# Designing a minibinder against uridine kinase

The target is uridine kinase from Devosia sp.

Target sequence: MRTRIVALSSPPGGGKSTFASALARRLGAALVEYDAYDRMTDMEPAAVRAWLEAGGPYDSVAVPELVADLESLAAGRPVKDRMKGGELQPRPLVIFETPFGRAHPATAMFIDTSIFIDTPADEALARKLRQFVAAQVADPGPGGAKRFVGWLDSYLSHYLAIVRPAIAMQRQRVLPLADLVIAPGTDLEDGVEEIVAHLVRRAAGRRTLS

Starting binder: MENFSDEQEEIFFRIVRRLEKYGAEYAVYLFFSSDEKLELFFRLRKRYRPELENEPFFKYIYF

This is the structural model for those sequences.
């Protein structure tokens, strides 16, 4: 039986990890996360800004180890589980958590179904900011609120420079290539059920063509 | 004591080097990180660099 790879994407901070984990457990799928292979954030911040100024070309984001591991899993061979340690065993279904969906040429050829979780970017940012505030409240540390506000101002300045343009790029490039879009506000359980139903319909369609 | 693979340690130490050099400017990229990657970072920080818990950019990057 041929391995099927399902890409799961969302805006940054949009909950794709939670969906990907839940889906993998529900379907008994192997879970591969782009984030374990990411070398984009190895770059100096100035180089990332230069990449964005050049148009943020996804094909310049090198992912050779990810491609090799997807090939191995598709061929029925185990790979190292870079997040959890040990081995990731091949399964008939692979959930591939990726910010790029089908928009990255190096990985697009592996993807049988692309799913986009359409979490509003402002909601994702608000959740992250609440986490920062909760950490500050629990333990103010040296310099207290003034040091936190200075850090937060710098963080948000860089968010506007880097993250917001990247979200816009993703919506422009990735969302239109999705086979299924999970609507804003869909909770985890309903979203997982919607994805499962979609995958069942695709599998049924393949059987009728044989 | 919890053991970590070479691959897990590689992820951790790359993040540490960037945060030490760039602070909040680099911390913005952790917004792209999965919950699993951030949890891994937190666990290894507790094991290998527990003294960093009080630095602002390390303190605010976990969930």
């Amino acid at each position: 039986m041929r391995t099927r790879i399902v890409a799961l994407s969302s805006p940054p901070g949009g909950g794709k990890s939670t969906f990907a984990s839940a889906l993998a457990r529900r379907l008994g799928a192997a879970l591969v996360e782009y984030d374990a292979y990411d070398r984009m954030t190895d770059m100096e911040p100035a180089a990332v800004r230069a990449w964005l100024e050049a148009g943020g070309p996804y094909d310049s984001v090198a992912v050779p180890e990810l491609v090799a591991d997807l090939e191995s899993l598709a061929a029925g061979r185990p790979v190292k589980d870079r997040m959890k340690g040990g081995e990731l065993q091949p399964r008939p279904l692979v959930i591939f958590e990726t910010p790029f969906g089908r928009a990255h040429p190096a990985t697009a050829m592996f993807i049988d179904t692309s799913i986009f979780i359409d979490t509003p970017a402002d909601e994702a940012l608000a959740r992250k900011l609440r986490q920062f505030v909760a950490a500050q409240v629990a333990d103010p540390g040296p310099g207290g609120a003034k040091r936190f506000v200075g850090w937060l101002d710098s963080y948000l300045s860089h968010y506007l420079a880097i993250v917001r343009p990247a979200i816009a790029m993703q919506r422009q490039r990735v969302l239109p290539l999705a086979d299924l879009v999970i609507a804003p506000g869909t909770d985890l359980e309903d979203g997982v059920e919607e994805i499962v139903a979609h995958l069942v319909r695709r599998a049924a369609g393949r059987r009728t063509l044989s | 004591m919890e053991n970590f693979s070479d691959e897990q340690e590689e992820i951790f130490f790359r993040i540490v080097r960037r945060l030490e050099k760039y602070g909040a400017e680099y911390a913005v990229y952790l917004f792209f990180s999965s919950d699993e990657k951030l949890e891994l970072f937190f666990r290894l920080r507790k094991r290998y660099r527990p003294e960093l818990e009080n630095e602002p950019f390390f303190k605010y990057i976990y969930f």

All structures and outcomes here are computed predictions, so experiments might tell a different story.

Candidate 1. Q: Does A24L+Y26H+L38V+P56V make a weaker binder? Binder Ala24 rests against target Trp151 and Ser154, Tyr26 hydrogen-bonds to the target's Thr41 backbone, Pro56 meets target Arg147, and Leu38 has no stable partner.

A: Yes, it is predicted to be weaker, so the starting design remains the parent sequence. The binder shifts position: His26 meets target Pro45 and Val38 meets target Gln131, while Leu24 and Val56 make no lasting contact. Losing the old attachments probably outweighs gaining the new ones.

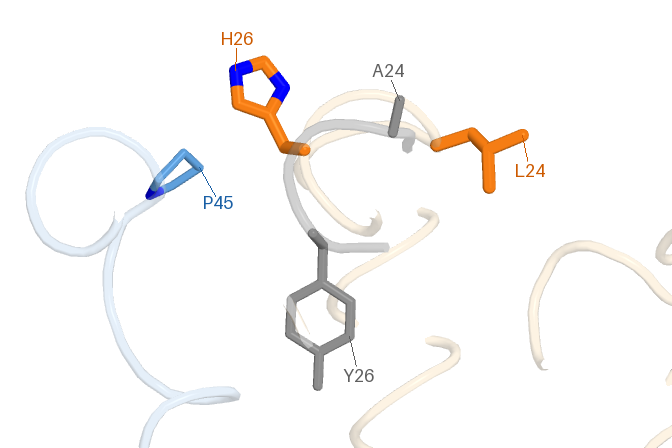
A24L and Y26H near target Pro45, with the old binder laid onto the new pose; old side chains are gray, new ones orange and target residues blue. In every panel, a dashed line is a polar contact in that particular model; some don't hold up in repeat predictions, and the text doesn't count them.

Candidate 2. Q: Is Y22V+K37R bad news for binding? Binder Tyr22 lies against target Glu44 and Pro45, while Lys37 touches target Met83 and holds target Asp35 through a salt bridge and a backbone hydrogen bond.

A: Yes, the prediction is very bad news, and no reliable binding arrangement emerges. Valine may be too short to replace the ring, and arginine, though still positive, may fit differently from lysine.

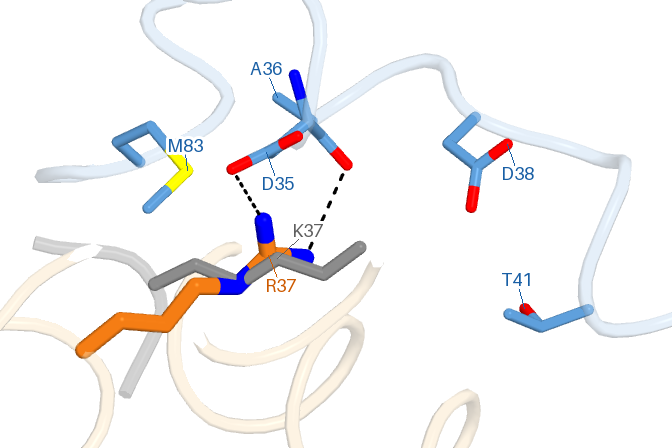
K37R beside target Asp35, Asp38 and Met83.

Candidate 3. Q: What is the expected effect of A24F+S34H? Binder Ala24 sits against target Trp151 and Ser154, and the binder's loop residue Ser34 hydrogen-bonds to target Asp35 through both backbone and side chain.

A: It is expected to diminish binding greatly. The binder cannot be placed with confidence, perhaps because rings crowd sites that small residues occupied.

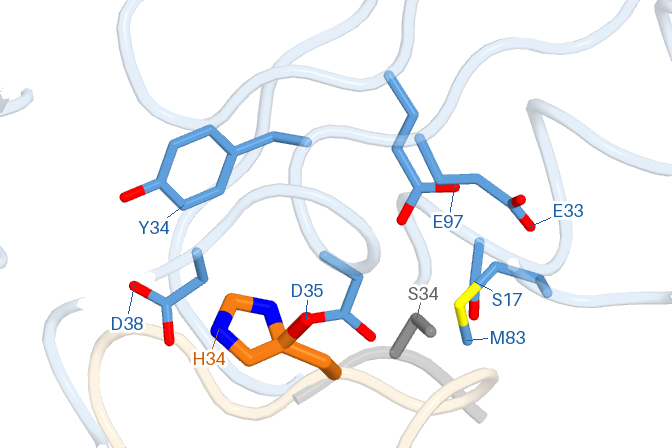
S34H among target Glu33, Asp35 and Asp38.

Candidate 4. Q: Does E7M+Y29H+F31L+L40I compromise recognition? Binder Glu7 pairs with target Lys80, Tyr29 contacts target Pro45, Val48 and Ile162, and Leu40 grazes target Met83. Binder Phe31 nestles among target residues including Pro12, Leu125, Tyr159 and Val163.

A: Yes, predicted recognition is severely compromised, with no convincing complex. Shrinking the aromatics could leave hydrophobic space unfilled, though the missing Glu7 charge may also matter.

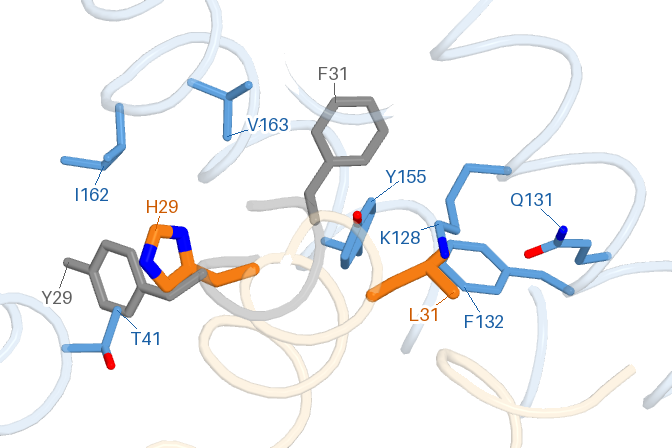
F31L and Y29H laid onto the parent's pose, near target Thr41, Ile162 and Val163.

Candidate 5. Q: Is V28L+S34E likely to make the binder stickier? Binder Val28 touches target Tyr155, His158 and Tyr159, while Ser34 hydrogen-bonds to target Asp35.

A: No, it is predicted to be far less sticky, and its placement is uncertain. Glutamate plausibly repels target Asp35, and leucine may overfill the valine site.

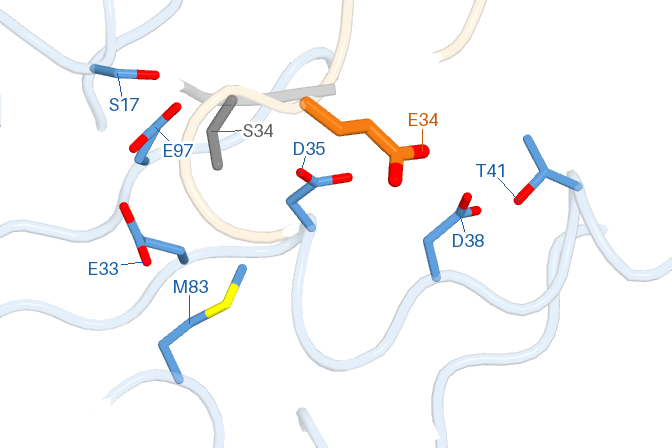
S34E laid onto the parent's pose, near target Glu33, Asp35 and Glu97.

Candidate 6. Q: Would E10R+I11A+Y22Q+F32P weaken the binder? Its Glu10 pairs with target Arg39, Ile11 skims the surface, and Tyr22 covers target Glu44 and Pro45. Its Phe32 contacts target Pro12, Val163 and Ala166.

A: Yes, modelled binding is far weaker, without a dependable pose. Proline removes an aromatic contact and may distort the second helix, while Arg10 could repel target Arg39.

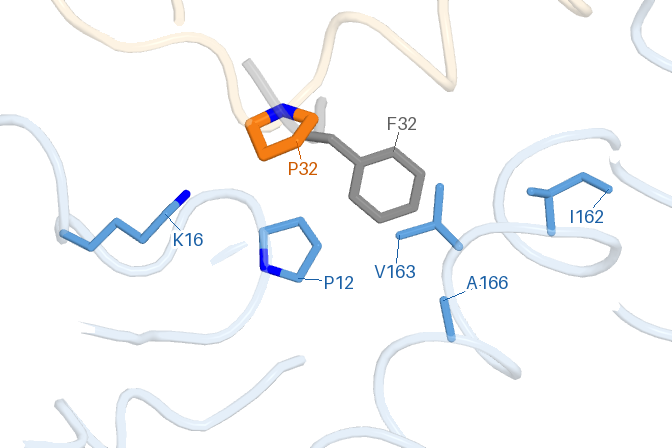
F32P beside target Pro12, Val163 and Ala166.

Candidate 7. Q: Is R18F+Y26K bad news for binding? Binder Arg18 and Tyr26 hydrogen-bond to the target backbone at Asp42 and Thr41, respectively.

A: Yes, predicted binding drops sharply, and no trustworthy arrangement appears. Phenylalanine's side chain cannot donate arginine's hydrogen bond, and lysine lacks tyrosine's flat surface; either could contribute.

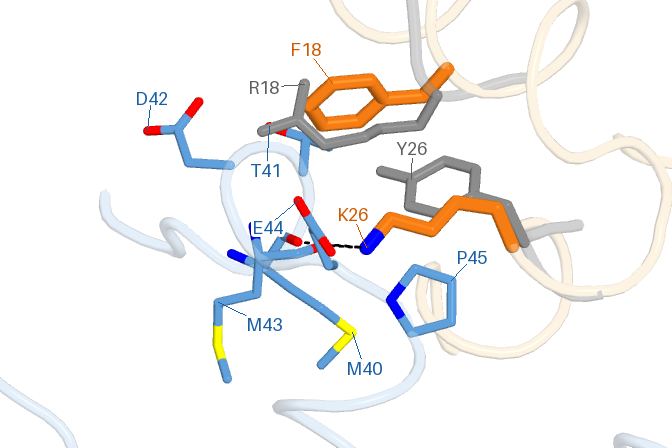
Y26K and R18F near target Thr41, Asp42 and Pro45.

Candidate 8. Q: Does I11V alone compromise recognition? Binder Ile11, in the first helix, only brushes target Ala36, Arg82 and Met83.

A: Yes, computed recognition suffers greatly, and the binder has no settled placement. Such faint contacts don't explain why losing one carbon costs so much.

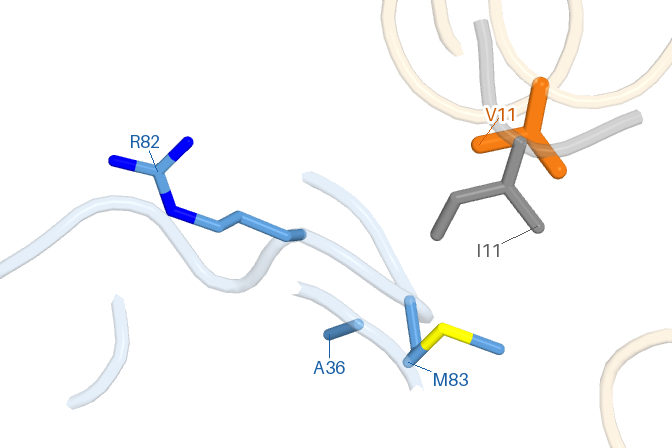
I11V beside target Ala36, Arg82 and Met83.

Candidate 9. Q: What should we expect from E7Y+R14Y? Binder Glu7 forms a salt bridge with target Lys80, and Arg14 forms one with target Asp42, despite lying near target Arg39.

A: Binding is expected to diminish steeply. No reliable complex forms, plausibly because neutral tyrosines cannot replace the charge pairs. The starting design is still the parent sequence.

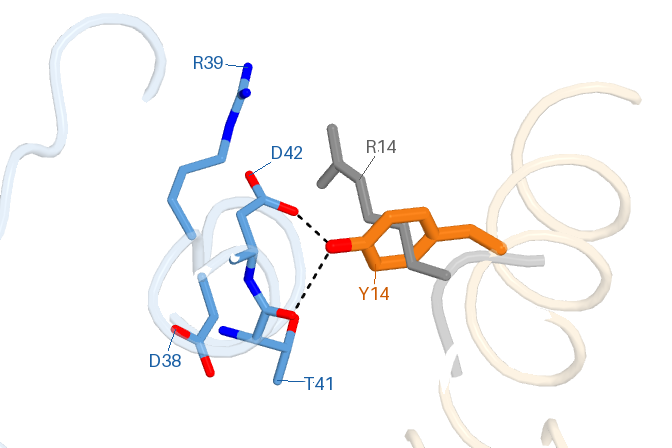
R14Y near target Arg39 and Asp42.

Candidate 10. Q: Is A24R+A27S+S33F+K59E likely to make the binder stickier? Binder Ala24 contacts target Trp151 and Ser154, Ala27 grazes target Trp151 and Tyr155, Ser33 brushes target Asp35, and Lys59 pairs with target Asp139.

A: Yes, it is predicted to be stickier and becomes the parent sequence. Arg24 touches target Ser154, Ser27 hydrogen-bonds to target Trp151, and Glu59 pairs with target Arg147. Phe33 leans on target Thr41, its backbone hydrogen-bonding to target Lys128. Firming up marginal contacts may help, but no substitution can be credited alone.

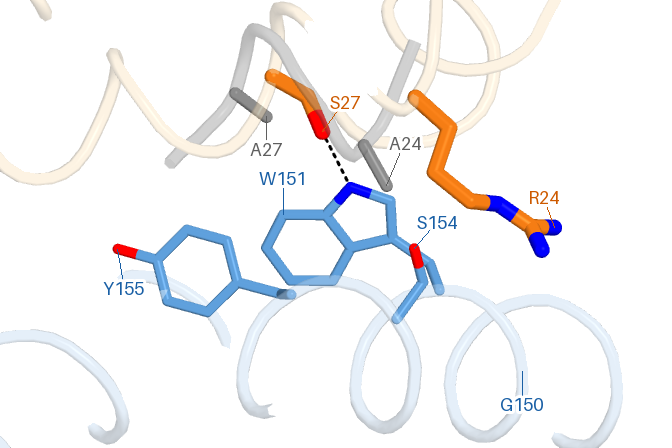
A24R and A27S beside target Trp151, Ser154 and Tyr155.

Candidate 11. Q: Does E10N+Y29R+I61V+Y62F make a weaker binder? Binder Glu10 pairs with target Arg39, and Tyr29 lies against target Pro45, Val48 and Ile162. Binder Tyr62 contacts target Trp151, which Ile61 just reaches.

A: Yes, it is predicted to be much weaker and is dropped. Arg29 hydrogen-bonds to the target backbone at Thr41 and Met43, while the other new residues lack stable partners. The added polar contacts apparently cannot repay the lost packing.

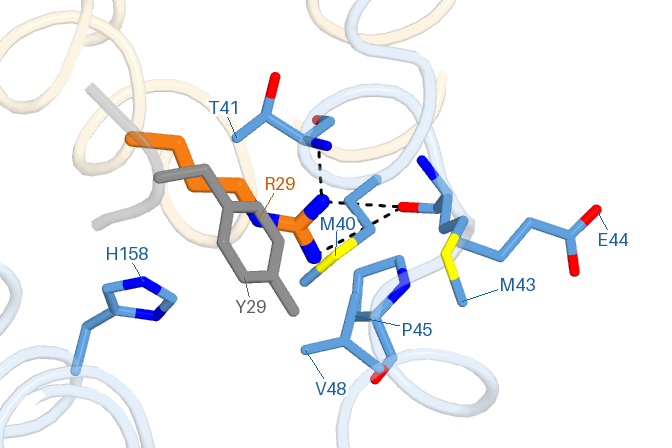
Y29R among target Thr41, Met43, Pro45 and Val48.

Candidate 12. Q: Is R14F+R18V+Y22W+I61L bad news? Binder Arg14 and Arg18 both grip target Asp42, Tyr22 covers target Glu44 and Pro45, and Ile61 skims target Trp151.

A: Yes, it is very bad news for predicted binding, so the parent sequence stays. Phe14 touches target Asp42, Val18 touches target Thr41, Trp22 keeps tyrosine's partners, and Leu61 has none. Losing the arginines' polar bonds is a plausible cause.

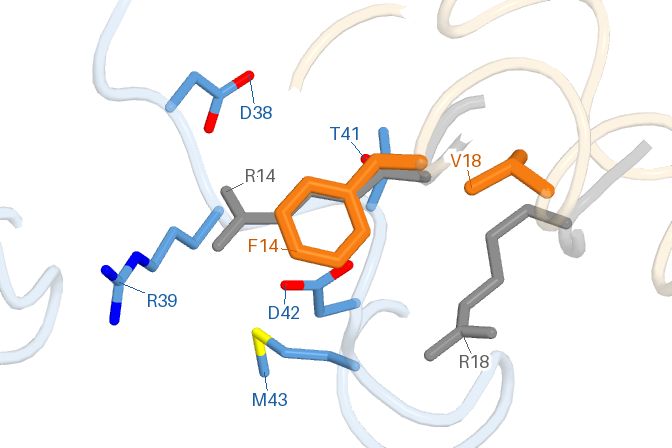
R14F and R18V near target Arg39, Thr41 and Asp42.

Candidate 13. Q: What is the expected effect of D35L+P56M? The binder's own Asp35 touches target Ser17 and hydrogen-bonds to target Gln131, while Pro56 now rests on target Gln136.

A: It is expected to diminish binding greatly and is discarded. The pose is unresolved, perhaps because leucine cannot satisfy aspartate's polar neighbours.

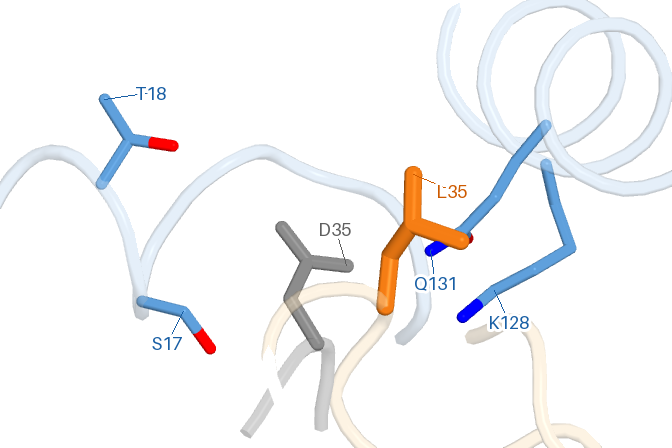
D35L laid onto the parent's pose, near target Ser17, Lys128 and Gln131.

Candidate 14. Q: Does E20R compromise recognition? Binder Glu20, in the first helix, makes no lasting contact with the target.

A: No, predicted recognition improves, and the substitution joins the parent sequence. Arg20 has no stable partner either. Elsewhere, binder Leu38 gains target Gln131 and Phe132, while Glu10 loses its salt bridge and Tyr29 leaves target Ile162. The benefit seems indirect, and the contacts don't establish its cause.

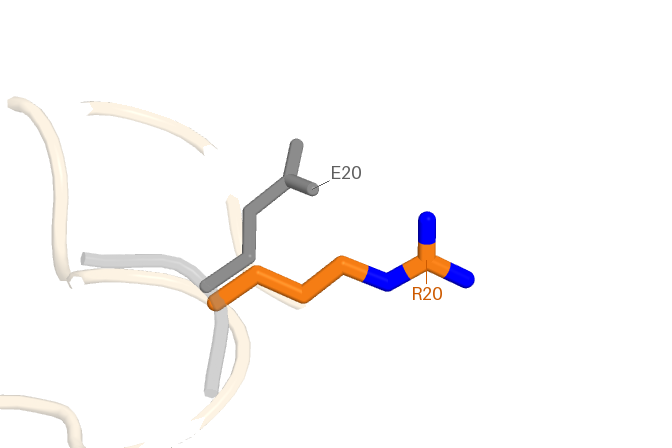
E20R, with no target residue close enough to draw.

Candidate 15. Q: Is E39D+F57H likely to make the binder stickier? Binder Glu39, in the third helix, grazes target Gln131, and the binder's loop residue Phe57 now has no regular partner.

A: Yes, it is modelled as stickier, and both substitutions are kept. Asp39 still only grazes target Gln131, and His57 stays unengaged. Binder Leu38 gains target Lys128, while Glu59 loses its salt bridge. These shifts offer no clear explanation.

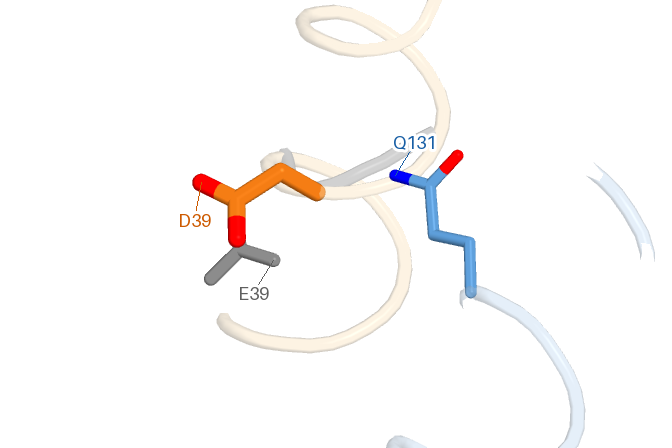
E39D beside target Gln131.

The best design carries E20R+A24R+A27S+S33F+E39D+F57H+K59E. It has a confidently modelled interface and is predicted to bind far better than the start.

Final binder: MENFSDEQEEIFFRIVRRLRKYGREYSVYLFFFSDEKLDLFFRLRKRYRPELENEPHFEYIYF

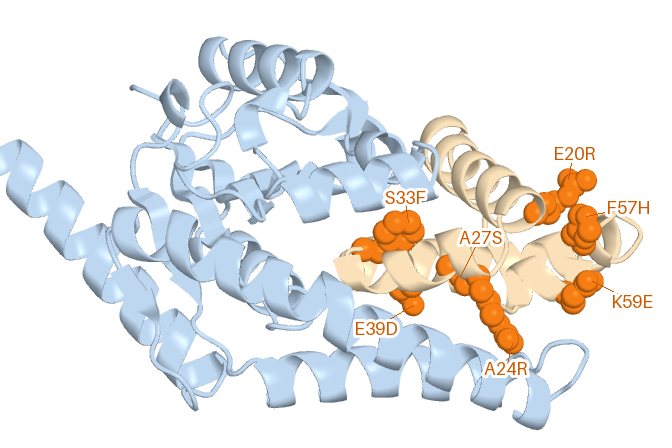
The final complex, with the target pale blue, the binder pale orange and side chains that differ from the start as orange spheres.

What does this target want? The predictions favor a hydrophobic center on the binder's second helix. Val28, Tyr29, Phe31 and Phe32 cover a target surface that includes Pro12, Val48, Tyr155 and Val163. Nearby, binder Leu38 meets target Phe132, and Tyr22 and Tyr26 cover the target's stretch from Thr41 to Pro45.

Around that center, they favor matched polar side chains: acidic Glu7 for target Lys80, basic Arg14 and Arg18 for target Asp42, small Ser34 and basic Lys37 for target Asp35, and the binder's Asp35 for target Lys128. Binder Arg45 and Arg49 pair with target Asp139. A hydroxyl at binder position 27 and a ring at 33 look useful, though they arrive together with Arg24 and Glu59. Only Arg20 is shown to help on its own.

The predictions argue against shortening binder Ile11, however peripheral it looks. More tentatively, because those substitutions come in groups, they disfavor enlarging Ser34, replacing the central aromatics, or trading the charged anchors for hydrophobic side chains.